# Substitutions in a minibinder against a DUF6630 domain-containing protein

The target is a DUF6630 domain-containing protein from Micrococcales.

Target sequence: MHEQWMRLCALLEDDPEVAPAVRRALEGSAGADPWEALIDALDEADALAYVQREDTGCELSEALARLPGAKRCGADLEVVADAWGDLTAAIGVADGLFAPHGLRLLHLPEDSEAVPLVLVPVERTEEIVALATRLGHGARPFG

Starting minibinder: GLSAEELIERFAEANPDFVERVLREMAGRRRSVSLTELKYEAYKAMKGALEENGLDAHEVASRLMRYIRERYAERYAELLAEEQ

All structures and binding outcomes described here are computed predictions, not experimental measurements.

## Helix 3 and the preceding loop

The starting design is the first reference, and against it E37Q leaves predicted binding about the same. Binder Glu37, in helix 3, lies near the like-charged target Glu110, whereas glutamine only grazes target Tyr50, Glu110 and Ser112. Removing the repulsion appears insufficient by itself, and the substitution is not kept.

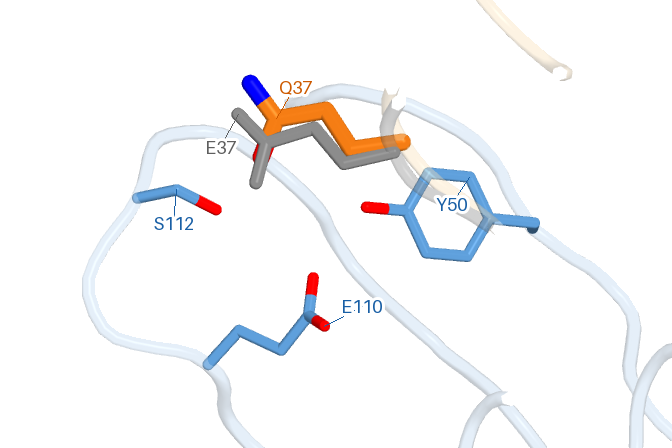
E37Q, with the old side chain in gray, the new one in orange, and target Tyr50, Glu110 and Ser112 in blue. Only one of the repeated predictions is pictured each time, with dashes for its possible hydrogen bonds; a bond that most other predictions lack is treated as absent in the text.

In the preceding loop, R29M is predicted to be tolerated, without benefit. Binder Arg29 rests against target Ser29, while methionine finds no lasting partner. The salt bridge from binder Arg31 to target Asp40 also disappears, at no evident net cost.

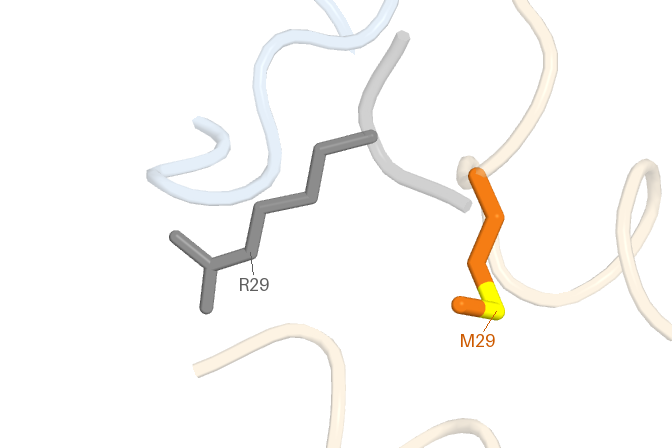
R29M, with the old binder laid onto the new pose.

K44E, in helix 3, is predicted to impair binding severely. Binder Lys44 forms a salt bridge with target Asp55, and the mutant cannot be placed reliably on the target. Reversing the charge probably turns that attraction into repulsion.

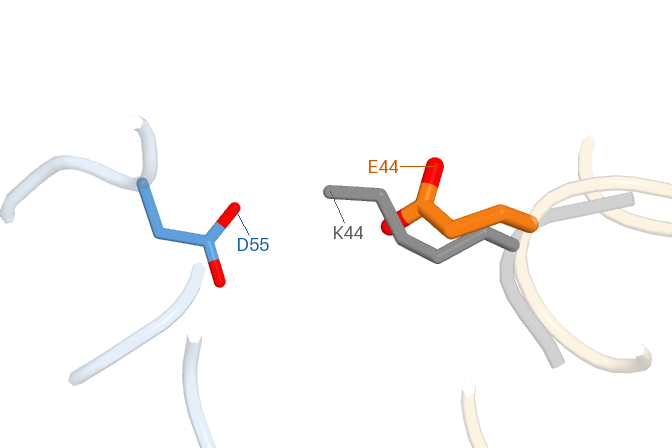
K44E laid onto the earlier design's pose, with target Asp55.

The R29A mutant comes out level with the reference in the prediction. Alanine trades the packing against target Ser29 for glancing contact with Ala30, Gly31 and Ala32, and binder Leu35 loses its backbone hydrogen bond to target Asp40. The long arginine side chain seems dispensable.

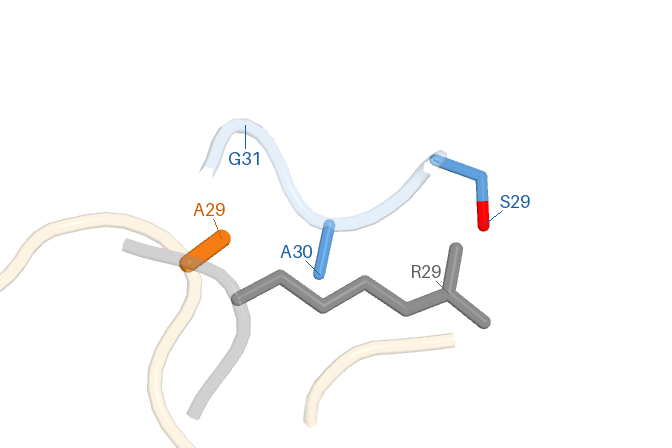
R29A with target Ser29, Ala30 and Gly31.

## Helix 3 and the region around helix 4

Y40K is expected to hurt binding greatly. Binder Tyr40 lies against the target strand residues Tyr50, Val51 and Gln52 and hydrogen-bonds to Asp55, while the mutant has no well-defined bound position. Although lysine could in principle pair with the aspartate, it apparently cannot replace the broad packing surface of a ring.

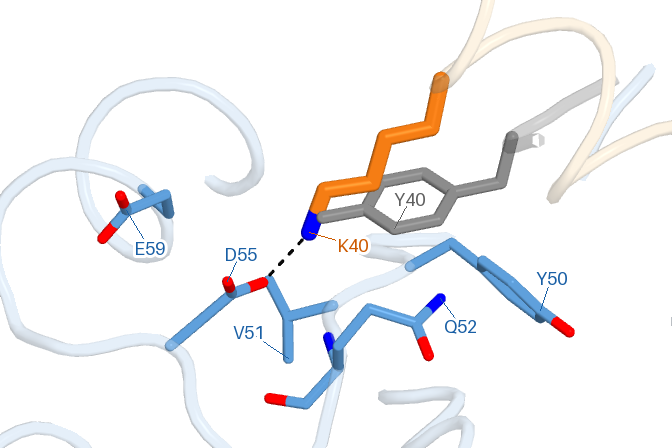
Y40K with target Tyr50, Val51, Gln52, Asp55 and Glu59.

In helix 4, E59W comes out behind in the prediction. Binder Glu59 has no persistent contact with the target, yet tryptophan leaves the arrangement of the complex uncertain. The contacts do not explain the loss.

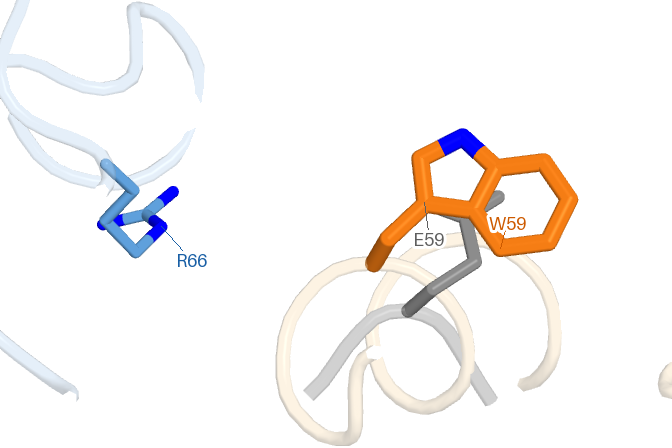
E59W with target Arg66.

Y40V is predicted to be damaging, though less so than Y40K. Valine is too short to reproduce the tyrosine's reach across the target strand and has no hydroxyl for target Asp55. No dependable bound structure emerges, which suggests that hydrophobicity alone is not enough here.

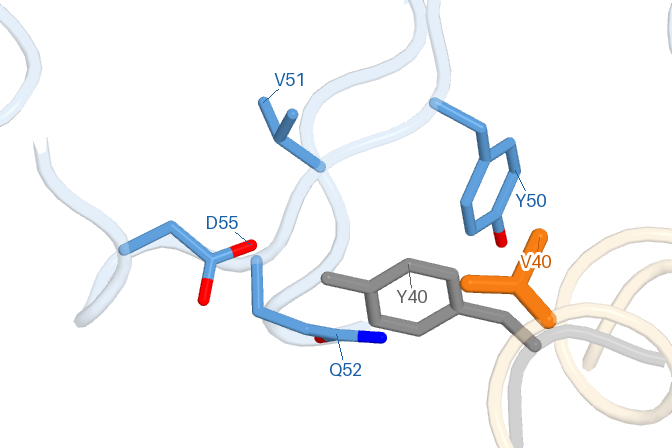
Y40V with target Tyr50, Val51, Gln52 and Asp55.

With D56E, in the loop before helix 4, the design falls far behind in the prediction. Binder Asp56 has no regular target partner, so the contacts cannot say why one extra methylene leaves the docking unresolved. An effect on the loop's shape is possible.

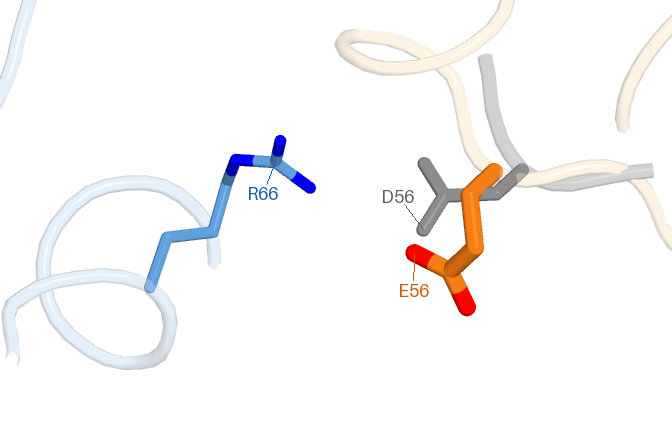
D56E laid onto the earlier design's pose, with target Arg66.

K47R is predicted to be highly damaging. Binder Lys47, in helix 3, forms a salt bridge with target Glu62, and the mutant lacks a convincing bound arrangement despite keeping the charge. The bulkier guanidinium group may fit this site poorly.

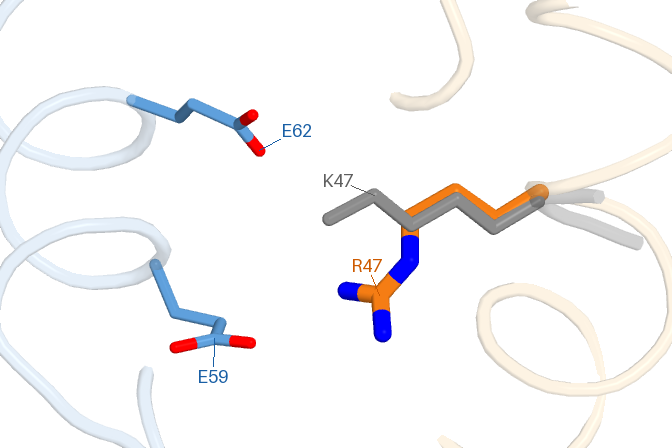
K47R laid onto the earlier design's pose, with target Glu59 and Glu62.

E37R is predicted to improve binding, and this mutant becomes the reference. Where the glutamate sat near target Glu110, binder Arg37 packs against target Tyr50 and forms a salt bridge with Asp111. Binder Ser34 also gains a backbone hydrogen bond to target Glu110. Since neutral glutamine makes little difference, the benefit probably comes from the new interactions more than from relief of repulsion.

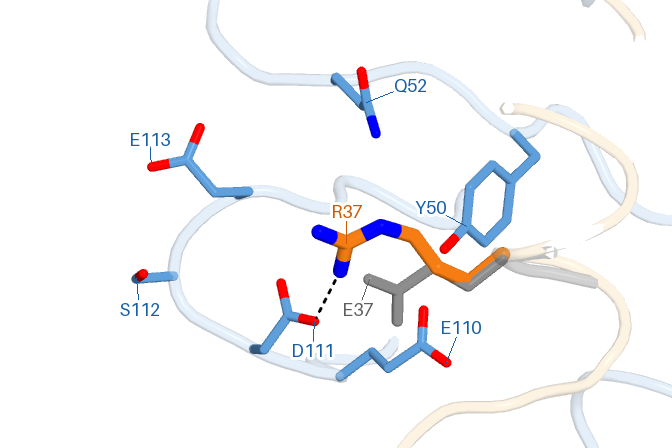
E37R with target Tyr50, Gln52, Glu110, Asp111, Ser112 and Glu113.

On the Arg37 background, Y40E is expected to hurt binding badly. The reference tyrosine still packs against target Tyr50 and Gln52 and hydrogen-bonds to Asp55, whereas the mutant has no reliable placement. Glutamate likely both forfeits the ring's packing and repels the aspartate.

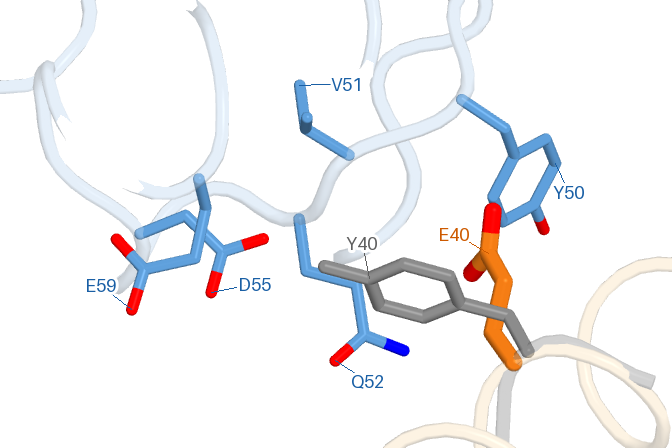
Y40E laid onto the earlier design's pose, with target Tyr50, Val51, Gln52, Asp55 and Glu59.

## The flanking loop and helix 4

R29F is predicted to be neutral. In this reference, binder Arg29 only skims the target loop from Gly28 to Ala32, and phenylalanine makes no sustained contact. The backbone hydrogen bond between binder Ser34 and target Glu110 is lost without a clear penalty.

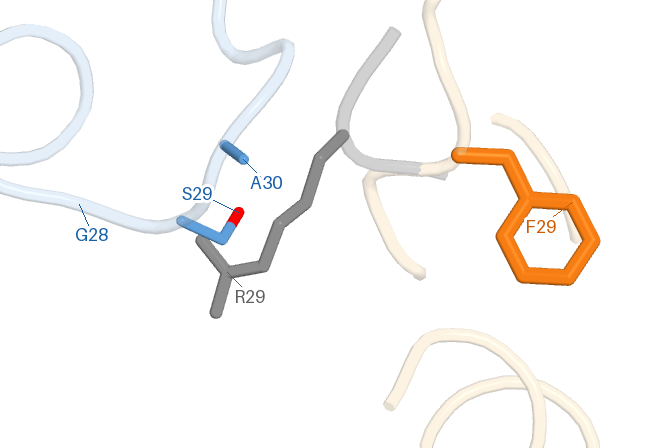
R29F with target Gly28, Ser29 and Ala30.

H58W, in helix 4, comes out ahead in the prediction and joins E37R in the reference. Binder His58 packs against target Arg66. Tryptophan keeps that contact, reaches target Tyr50 and hydrogen-bonds to Asp43, while binder Leu35 and Lys39 gain packing against target Asp40 and Asp43, respectively. The indole plausibly suits this site because it combines a larger aromatic face with a hydrogen-bond donor.

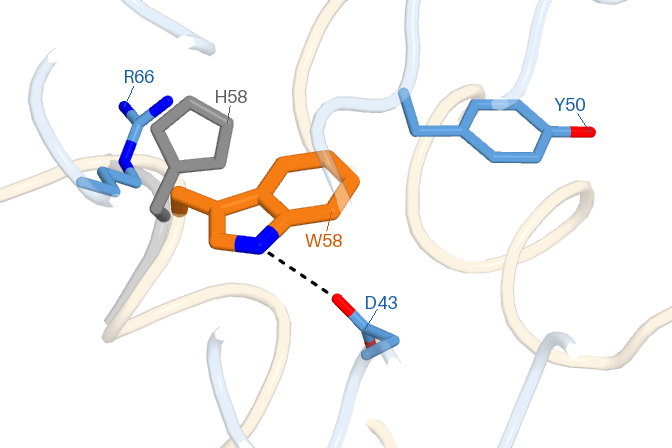
H58W with target Asp43, Tyr50 and Arg66.

Predicted binding is essentially unchanged by V33I, which is not carried forward. The backbone hydrogen bond from the binder's loop residue Val33 to target Glu36 gives way to light contact with Glu36 and Glu110. A new salt bridge between binder Lys44 and target Glu59 may compensate.

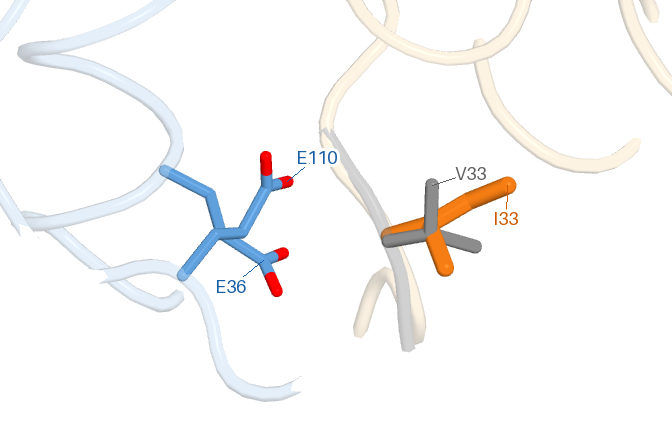
V33I with target Glu36 and Glu110.

W58E is predicted to impair binding sharply. It removes the indole that contacts target Asp43, Tyr50 and Arg66, and no trustworthy bound structure remains. Glutamate might attract the arginine, but lost packing and a negative charge near the aspartate probably outweigh this.

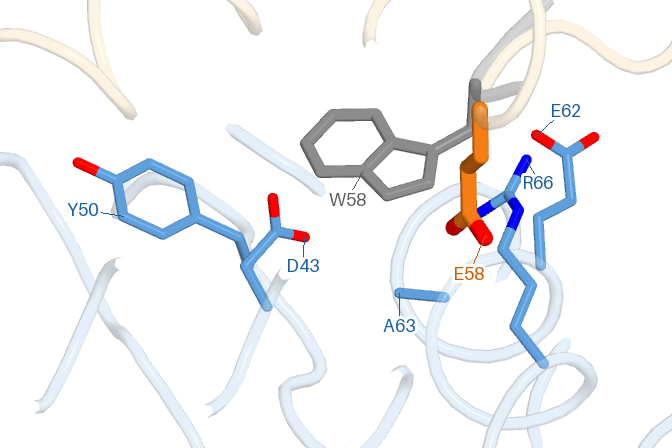
W58E laid onto the earlier design's pose, with target Asp43, Tyr50, Glu62, Ala63 and Arg66.

Repeated with binder Trp58 in place, R29F is expected neither to help nor to hurt. Arginine brushes target Ser29, Ala30 and Gly31, and phenylalanine again has no stable partner, consistent with a peripheral position.

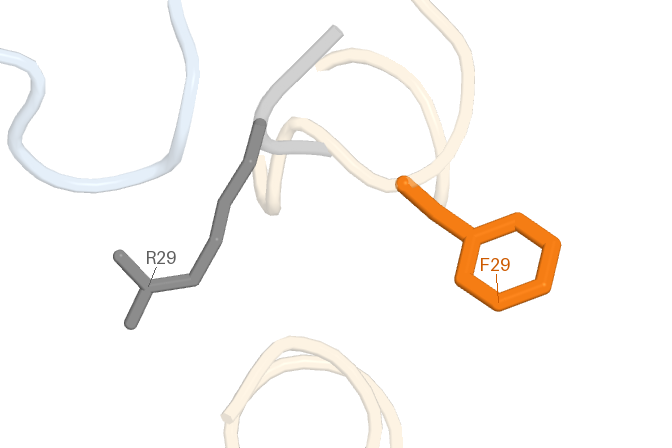
R29F, with the old binder superposed on the new pose.

## The interface as a whole

The best design carries E37R and H58W. It comes out far ahead of the starting design in the prediction, with a confidently modelled interface.

Final minibinder: GLSAEELIERFAEANPDFVERVLREMAGRRRSVSLTRLKYEAYKAMKGALEENGLDAWEVASRLMRYIRERYAERYAELLAEEQ

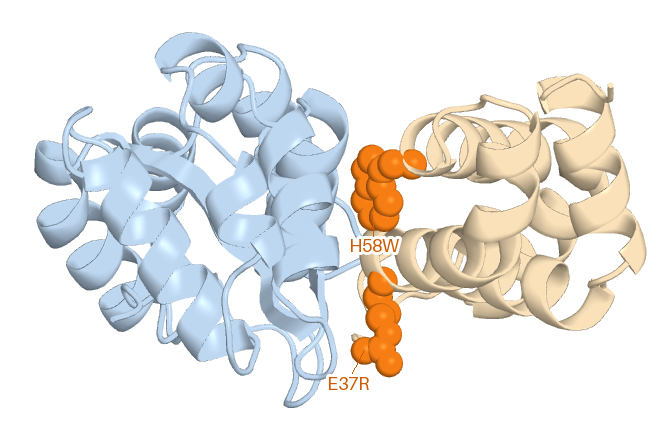
The final complex, with the target in pale blue, the binder in pale orange and the side chains changed by E37R and H58W as orange spheres.

The predictions favor a binder that meets this largely acidic surface with positive charges and hydrogen-bond donors. Along helix 3, binder Arg37, Lys39, Lys44 and Lys47 pair with target Asp111, Asp43, Asp55 and Glu62, respectively. Around target Tyr50, the preference is for aromatic side chains that also form hydrogen bonds: tyrosine at binder position 40 and tryptophan at 58. Binder Ser32 through Thr36 add backbone hydrogen bonds to target Glu36, Asp40 and Glu110, while the substitutions tried at binder positions 29 and 33 matter little.

The predictions disfavor glutamate at binder positions 40, 44 and 58, lysine or valine in place of Tyr40, and even arginine in place of Lys47. They also favor keeping binder Asp56 and Glu59, although neither is in lasting contact with the target.